How can one small protein hold a surface that is partly oily, partly charged and partly bare backbone? This site on the sporulation control protein Spo0M from Rheinheimera combines a leucine-rich helix, a cluster of acidic side chains and an exposed strand edge bearing arginines. The binder is a 68-residue minibinder with a short strand and two helices. All structures and changes in binding described here come from computation, not experiment.

Target sequence: MDYMMLKQLLASAGIGACKIDTQLANNQCVPGGSLSGQILIQGGAVAQQINGFSLALMTRVKVKTDNGEHYQNFCLQRFRLSESMLVEAGARHQLPFDLRLSAELPVTHLPHHTVGKVWLCTEADIAMALDPSDNDLLRIDASPLVLNCISAMLELGYQLQKVDVEKGYLQVPGKRSQSGCYQEFEFRPRQWLSGIKEVELSFIPDGADTLVLVEVDRSFRGDSYRTLRLAPHASVAQVQQTLRNILG

Starting binder: MIIEIVDDKEYERDKALRQIIKIIYVSRALLEIAETVSEEEREGIFRDLEELSEKLIANIRLYIRLLQ

Backbone model:
Amino acid sequence: MDYMMLKQLLASAGIGACKIDTQLANNQCVPGGSLSGQILIQGGAVAQQINGFSLALMTRVKVKTDNGEHYQNFCLQRFRLSESMLVEAGARHQLPFDLRLSAELPVTHLPHHTVGKVWLCTEADIAMALDPSDNDLLRIDASPLVLNCISAMLELGYQLQKVDVEKGYLQVPGKRSQSGCYQEFEFRPRQWLSGIKEVELSFIPDGADTLVLVEVDRSFRGDSYRTLRLAPHASVAQVQQTLRNILG
Amino acid sequence: MIIEIVDDKEYERDKALRQIIKIIYVSRALLEIAETVSEEEREGIFRDLEELSEKLIANIRLYIRLLQ
Repeated sequence: MDYMMLKQLLASAGIGACKIDTQLANNQCVPGGSLSGQILIQGGAVAQQINGFSLALMTRVKVKTDNGEHYQNFCLQRFRLSESMLVEAGARHQLPFDLRLSAELPVTHLPHHTVGKVWLCTEADIAMALDPSDNDLLRIDASPLVLNCISAMLELGYQLQKVDVEKGYLQVPGKRSQSGCYQEFEFRPRQWLSGIKEVELSFIPDGADTLVLVEVDRSFRGDSYRTLRLAPHASVAQVQQTLRNILG
Repeated sequence: MIIEIVDDKEYERDKALRQIIKIIYVSRALLEIAETVSEEEREGIFRDLEELSEKLIANIRLYIRLLQ
């Protein structure tokens, strides 16, 4: 076996292979905003052909099946970079990118809580060899409107119990969510004297406005649903009044 | 450079097929290397081949599932 042929076989199996490292300009993201950075490519022991790159925005979703609930990785948005390159042994390359993110990104952080996980998964397609990958956590803070909705619920006597991303689509009159998943903020009343067991808020962006799906689970009455349209500058007091009209 | 948003189902199906092909190629490469290395290194290659076999099956199942 020729020495160069042995090195090529080892590289195809990942030994002395090309590696990638994605460097983000800033890991703090807003839904519908930009994410920029660069993919650093480090050549290994031999030349390898890259046929392209994939950048996938990933989260964890809850899936309900006949056998119950489980969580799985879910791709919100996938970008294909058609950059083909021959990476010579030991060579270094930098591939800059600027991505326009989905407006439907789940929130990962509230002011004092981590409530979700979103990451960027970068993969390089190496010809006739295993694909290298890299993962980078992202931080998506709740918008002022989402924070005001949470504050309004707290002022109405509720507390936030959990936040989940669920697989599926939200449908309201005139609008359907696009990403294939949606985030729910689950609230319960602090005192059981209300007729309400649980309130769930989900958010659908609609231009500058946000549609808020309010699901109310009531004792002895079953669930009800209402949809609100809120402007981005809606105050806590405005949101509180609207929610009070729904919640009673 | 061209950046495009792609359909995730089509992408994952195409990727699964590419992975199947790559795993087969890499497995053959590992067997060729196994002919030339120590018994201890050969044991490591065997464990790698077992892991690749599991990944092969997973990719085949994923490909078939995404045809539906």

Each round makes mutations in the parent sequence, the best binder so far, and is compared with it.

What happens with E4Y/I5L/Y11L?

The set is predicted to be very harmful. In the parent sequence, E4 pairs its backbone with target R80, I5 rests on target F79, and Y11 lies against target S54 and R78. The variant has no reliable placement, and no single mutation can be blamed.

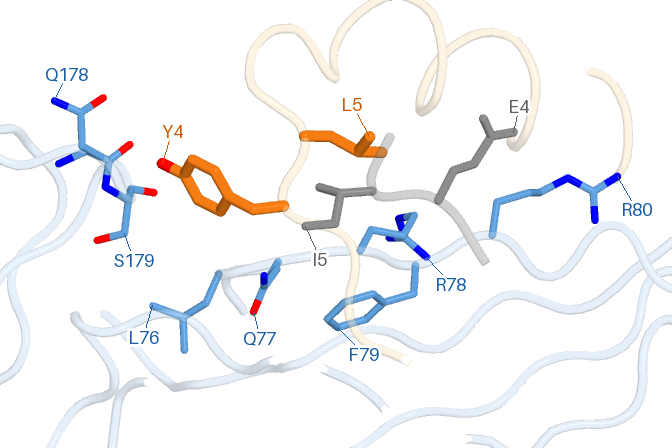
E4Y/I5L laid onto the parent's pose near target R78, F79 and R80, with old side chains gray, new ones orange and target residues blue. Each close-up shows one of several predicted models, with close polar atoms joined by dashes; the discussion ignores those that don't recur across predictions.

How does D8A/V26L fare?

By the model, it is far less likely to bind, and its position on the target is uncertain. Alanine cannot keep the salt bridge from binder D8 to target R78. Leucine may also be too bulky where V26 fits against target S12, A13 and L130.

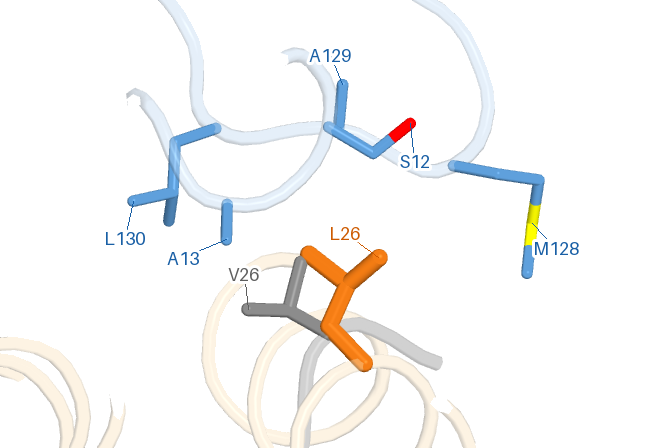
V26L beside target S12, A13 and L130.

What does I2E/I3D do in the strand?

It is predicted to impair binding severely, and no convincing complex forms. Binder I2 pairs its backbone with target S82, while I3 sits among target F79, L81, F97 and L99. Burying an aspartate in that oily patch would probably be costly, since a charge must shed water to enter.

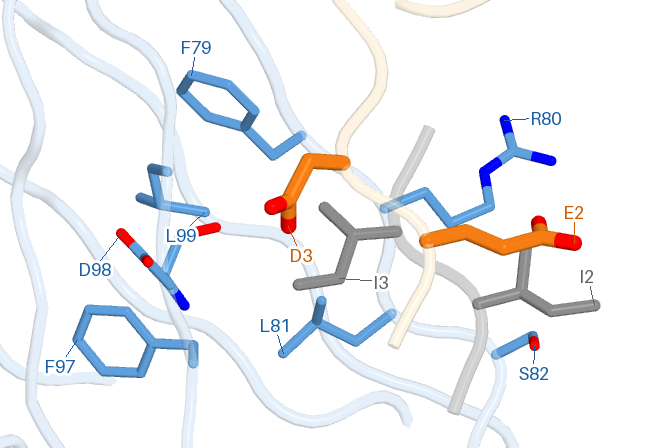
I2E/I3D near target F79, L81, S82 and F97.

And M1E/E4Q/I5W?

This combination is predicted to be harmful. Binder M1 lies against target L81, E83 and L95, whereas E1 only grazes target R80 and S82. The strand seems to slip: Q4 trades backbone pairing with target R80 for contact with target F79, and W5 pairs with target R78. Binder I3 loses target L81 and F97, which may explain the cost.

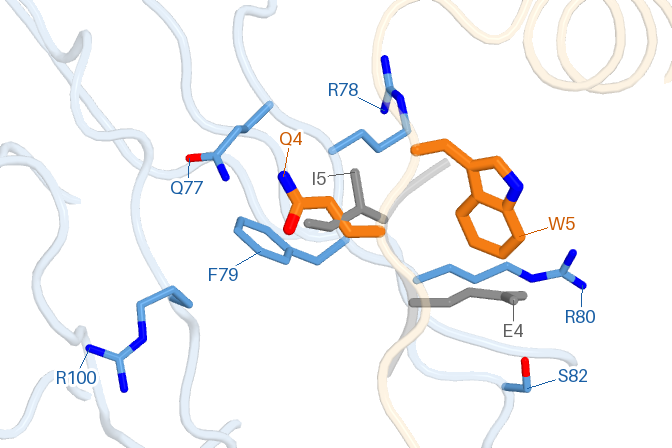
E4Q/I5W alongside target R78, F79 and R80.

What comes of I2E/I3D/I5E?

Predicted binding falls sharply, with no dependable pose. Binder I3 and I5 both cover target F79 in the parent sequence, and acids are probably poor partners for that aromatic ring.

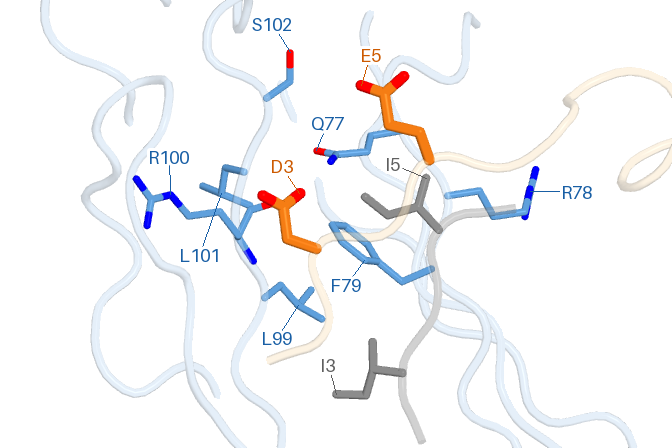
I3D/I5E laid onto the parent's pose near target R78, F79 and L99.

Does E51R, in the second helix, matter?

It is predicted to be harmless but no better, so it is not kept. Neither side chain holds a lasting contact with the target, although binder I33 picks up target L6.

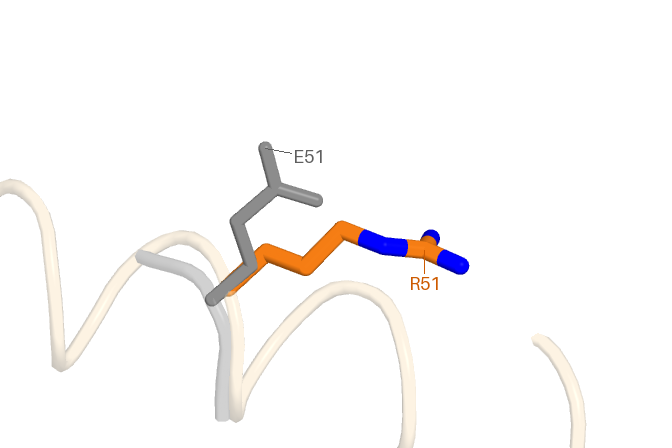
E51R, with no target residue close enough to draw.

What about M1F/Y25T?

The model makes this variant much less likely to bind and cannot place it with confidence. Threonine probably lacks the reach of Y25, which lies on target S12 and M128. A rigid ring may also fit less well than flexible M1 beside target L81 and L95, but the effects are not separated.

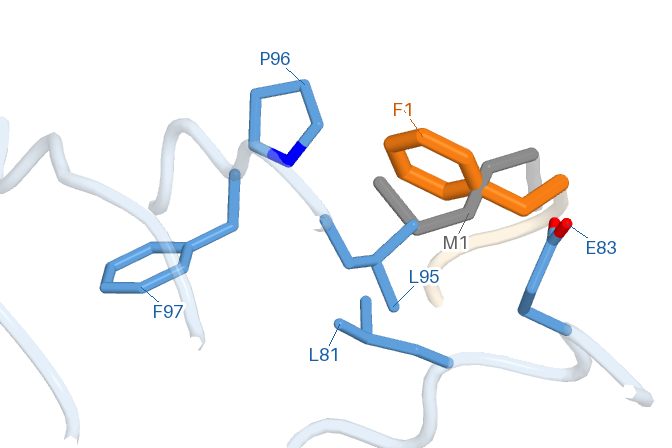
M1F near target L81, E83 and L95.

How does A29G, in the first helix, turn out?

It is predicted to be helpful and joins the parent sequence. A29 presses on target L9, which G29 hardly reaches. Binder Q19 gains a hydrogen bond to target D131, and K22 gains one to the backbone of target A129, while Y25 and E32 lose some packing. Glycine usually destabilizes a helix, but removing the methyl group may let this one settle better against the target loop.

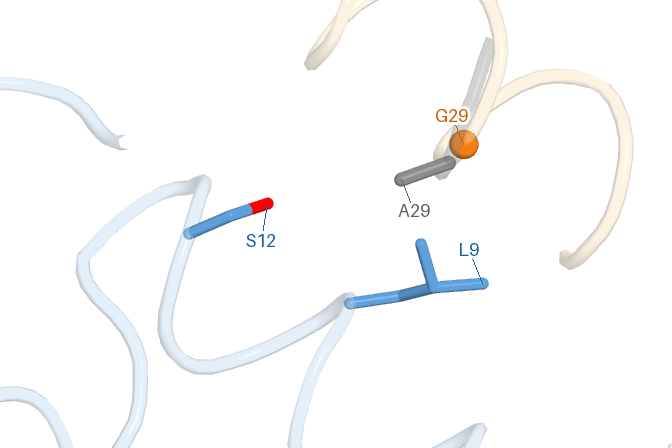
A29G facing target L9 and S12.

What follows from Q19H/L30T?

The pair is predicted to impair binding. H19 keeps the hydrogen bond to target D131, and T30 swaps a faint contact with target A13 for one with target L9. The cost may lie elsewhere, as binder I3, V26 and I33 lose target F97, L130 and L10, respectively.

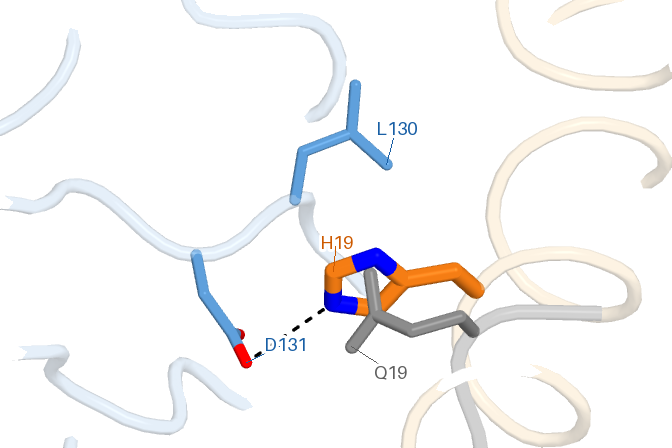
Q19H beside target L130 and D131.

What is the effect of E12D/E51R?

It is predicted to improve binding, and both mutations are carried forward. E12 forms a salt bridge with target R78, which the shorter D12 only brushes here, while R51 has no steady partner. The strand shifts register, so binder I2 now meets target F79, L81 and L99, and I3 pairs with target R80. Since E51R alone was neutral earlier, E12D is the likelier cause, though its own contact does not explain the gain.

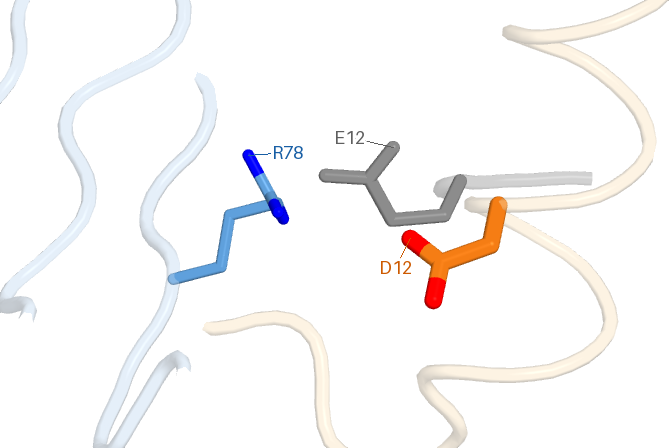
E12D next to target R78.

How does the design respond to I3K/D12P?

It becomes far less likely to bind, by the model, and finds no trustworthy pose. Proline lacks the backbone NH that a helix uses and may distort the binder near target R78. Lysine could be repelled by target R80, the backbone partner of I3.

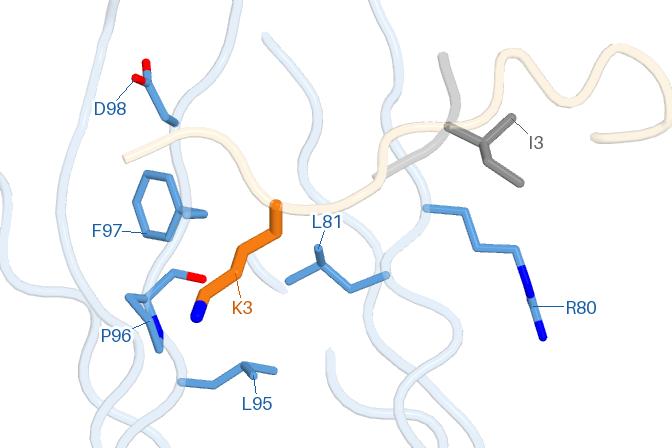
I3K laid onto the parent's pose near target R80, L81 and F97.

What does K22R/V26F/L30D bring?

These mutations are predicted to be strongly harmful, leaving the complex unresolved. Binder K22 forms salt bridges with target D125 and D131 and a hydrogen bond to the backbone of target I126, a geometry arginine may not match. F26 adds bulk and D30 adds charge where V26 and L30 meet target A13, so any of the three could contribute.

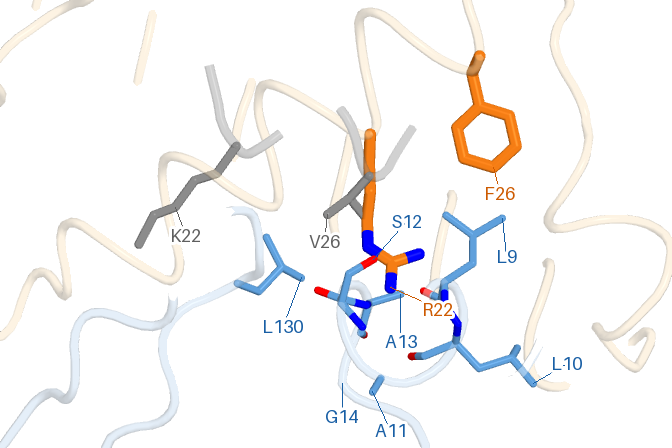
K22R/V26F laid onto the parent's pose near target S12, A13 and L130.

What does V26I do alone?

It is predicted to be harmful. I26 keeps valine's contacts with target S12 and A13 but loses target L130, which binder I23 picks up. Binder L30 and I33 lose target A13 and L10, suggesting that the extra carbon nudges the helix. A salt bridge gained between D8 and target R78 apparently does not compensate.

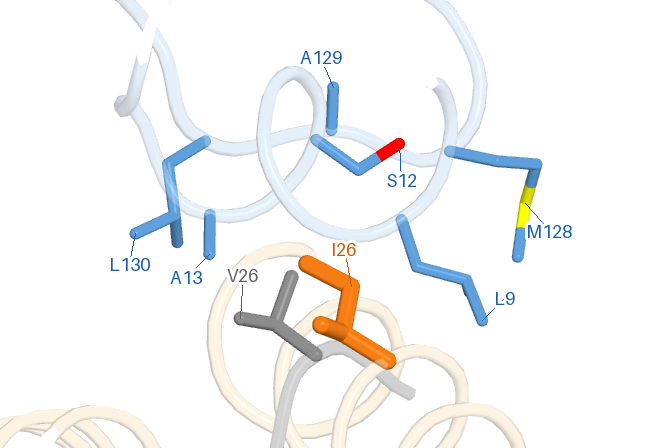
V26I among target S12, A13 and L130.

And what of V26I/G44L/D48T?

This variant is more likely to bind, by the model, and becomes the parent sequence. I26 behaves as in the previous round. G44 and D48 have no steady contacts, but L44 reaches target L10 and T48 rests on target I15. Because V26I alone is unfavorable, the gain probably comes from one or both second-helix mutations covering more nonpolar surface.

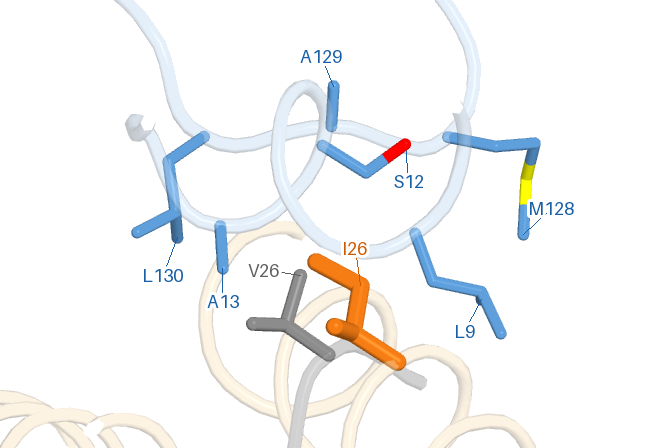
V26I, made with G44L/D48T, near target S12, A13 and L130.

Does I3Q change anything?

It is predicted to be harmless, with no advantage, and is not kept. Both residues pair with target R80 through the backbone. With binder I2 now in the oily patch, the side chain at position 3 seems to matter less.

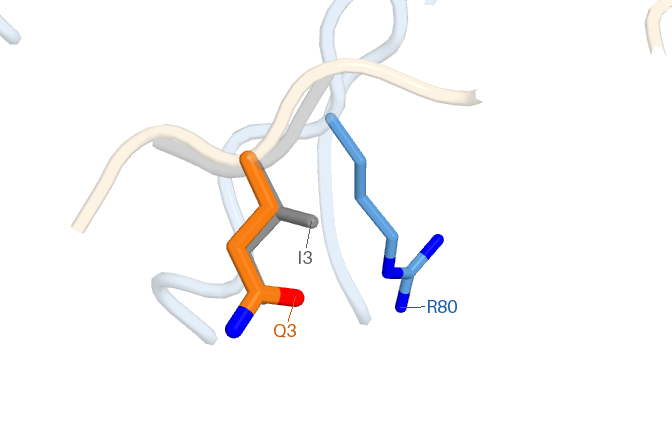
I3Q beside target R80.

Where does M1S/D8Y/I26V lead?

Binding is predicted to be impaired. S1 keeps the backbone bond to target S82, and V26 still touches target S12 and A13. Y8 spreads along target C75 to R78 but gives up the salt bridge, and binder I2 loses target F97. Those losses may outweigh the added packing.

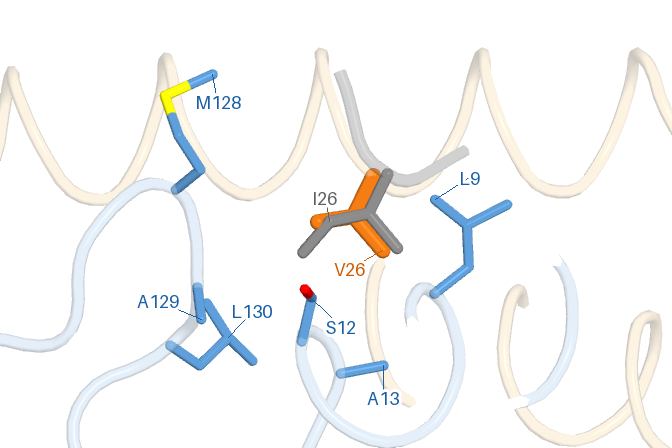
I26V near target S12, A13 and L130.

How about E41D?

The model finds it about as likely to bind, and the parent sequence stays. Either acid lies against target L6, so side-chain length seems unimportant here.

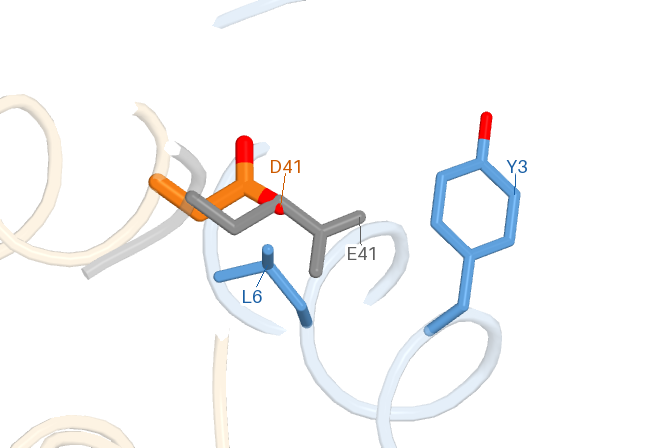
E41D near target Y3 and L6.

What results from I5E/I26E/I45M?

The set is predicted to impair binding greatly. E5 hydrogen-bonds to target Q77 but loses backbone pairing with target R78, and the strand slides back, pulling binder I2 off target F79 and L81. E26 keeps target S12 but loses target A13, plausibly because a charge suits that nonpolar spot poorly. M45 touches target L6 just as I45 does.

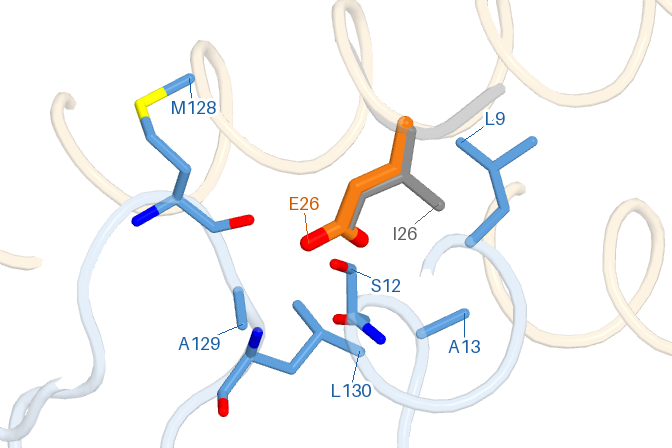
I26E facing target S12, A13 and L130.

Which design ranks highest overall?

It carries E12D/V26I/A29G/G44L/D48T/E51R, has a confidently modelled interface, and is predicted to be far more likely to bind than the start.

Its sequence: MIIEIVDDKEYDRDKALRQIIKIIYISRGLLEIAETVSEEERELIFRTLERLSEKLIANIRLYIRLLQ

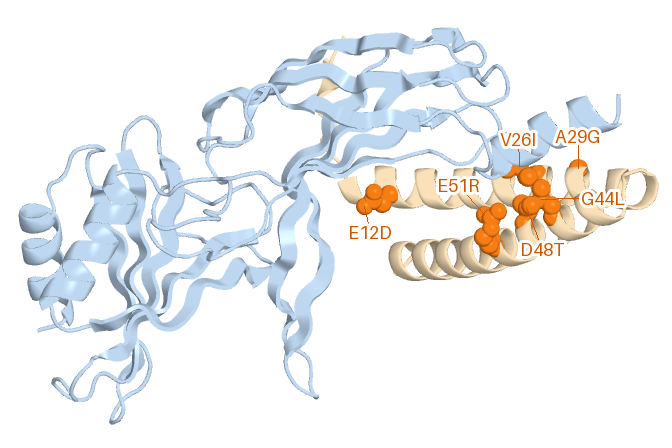
The whole final complex, with the target pale blue, the binder pale orange and side chains that differ from the start as orange spheres.

What does this target want from a binder?

The predictions favor a strand whose backbone, at binder positions 1, 3 and 5, pairs with target S82, R80 and R78, while a hydrophobic side chain, here I2, fills the patch of target F79, L81, F97 and L99. Along the first helix they favor complementary charges: D8 and D12 at target R78, K15 at target E123, and K22 between target D125 and D131.

Against the target helix, they favor a modest aliphatic residue at binder position 26, glycine at 29, and nonpolar side chains at 30 and 33. The second helix extends that cover, with L44, I45 and T48 on target L10, L6 and I15. Binder positions 41 and 51 tolerate the swaps tried, as position 3 tolerates glutamine once I2 fills the patch.

The predictions disfavor acids in place of the isoleucines in and beside the strand, bulk or charge at 26, proline at 12, and replacement of D8 or K22. These warnings come from combined mutations, so each is less certain on its own.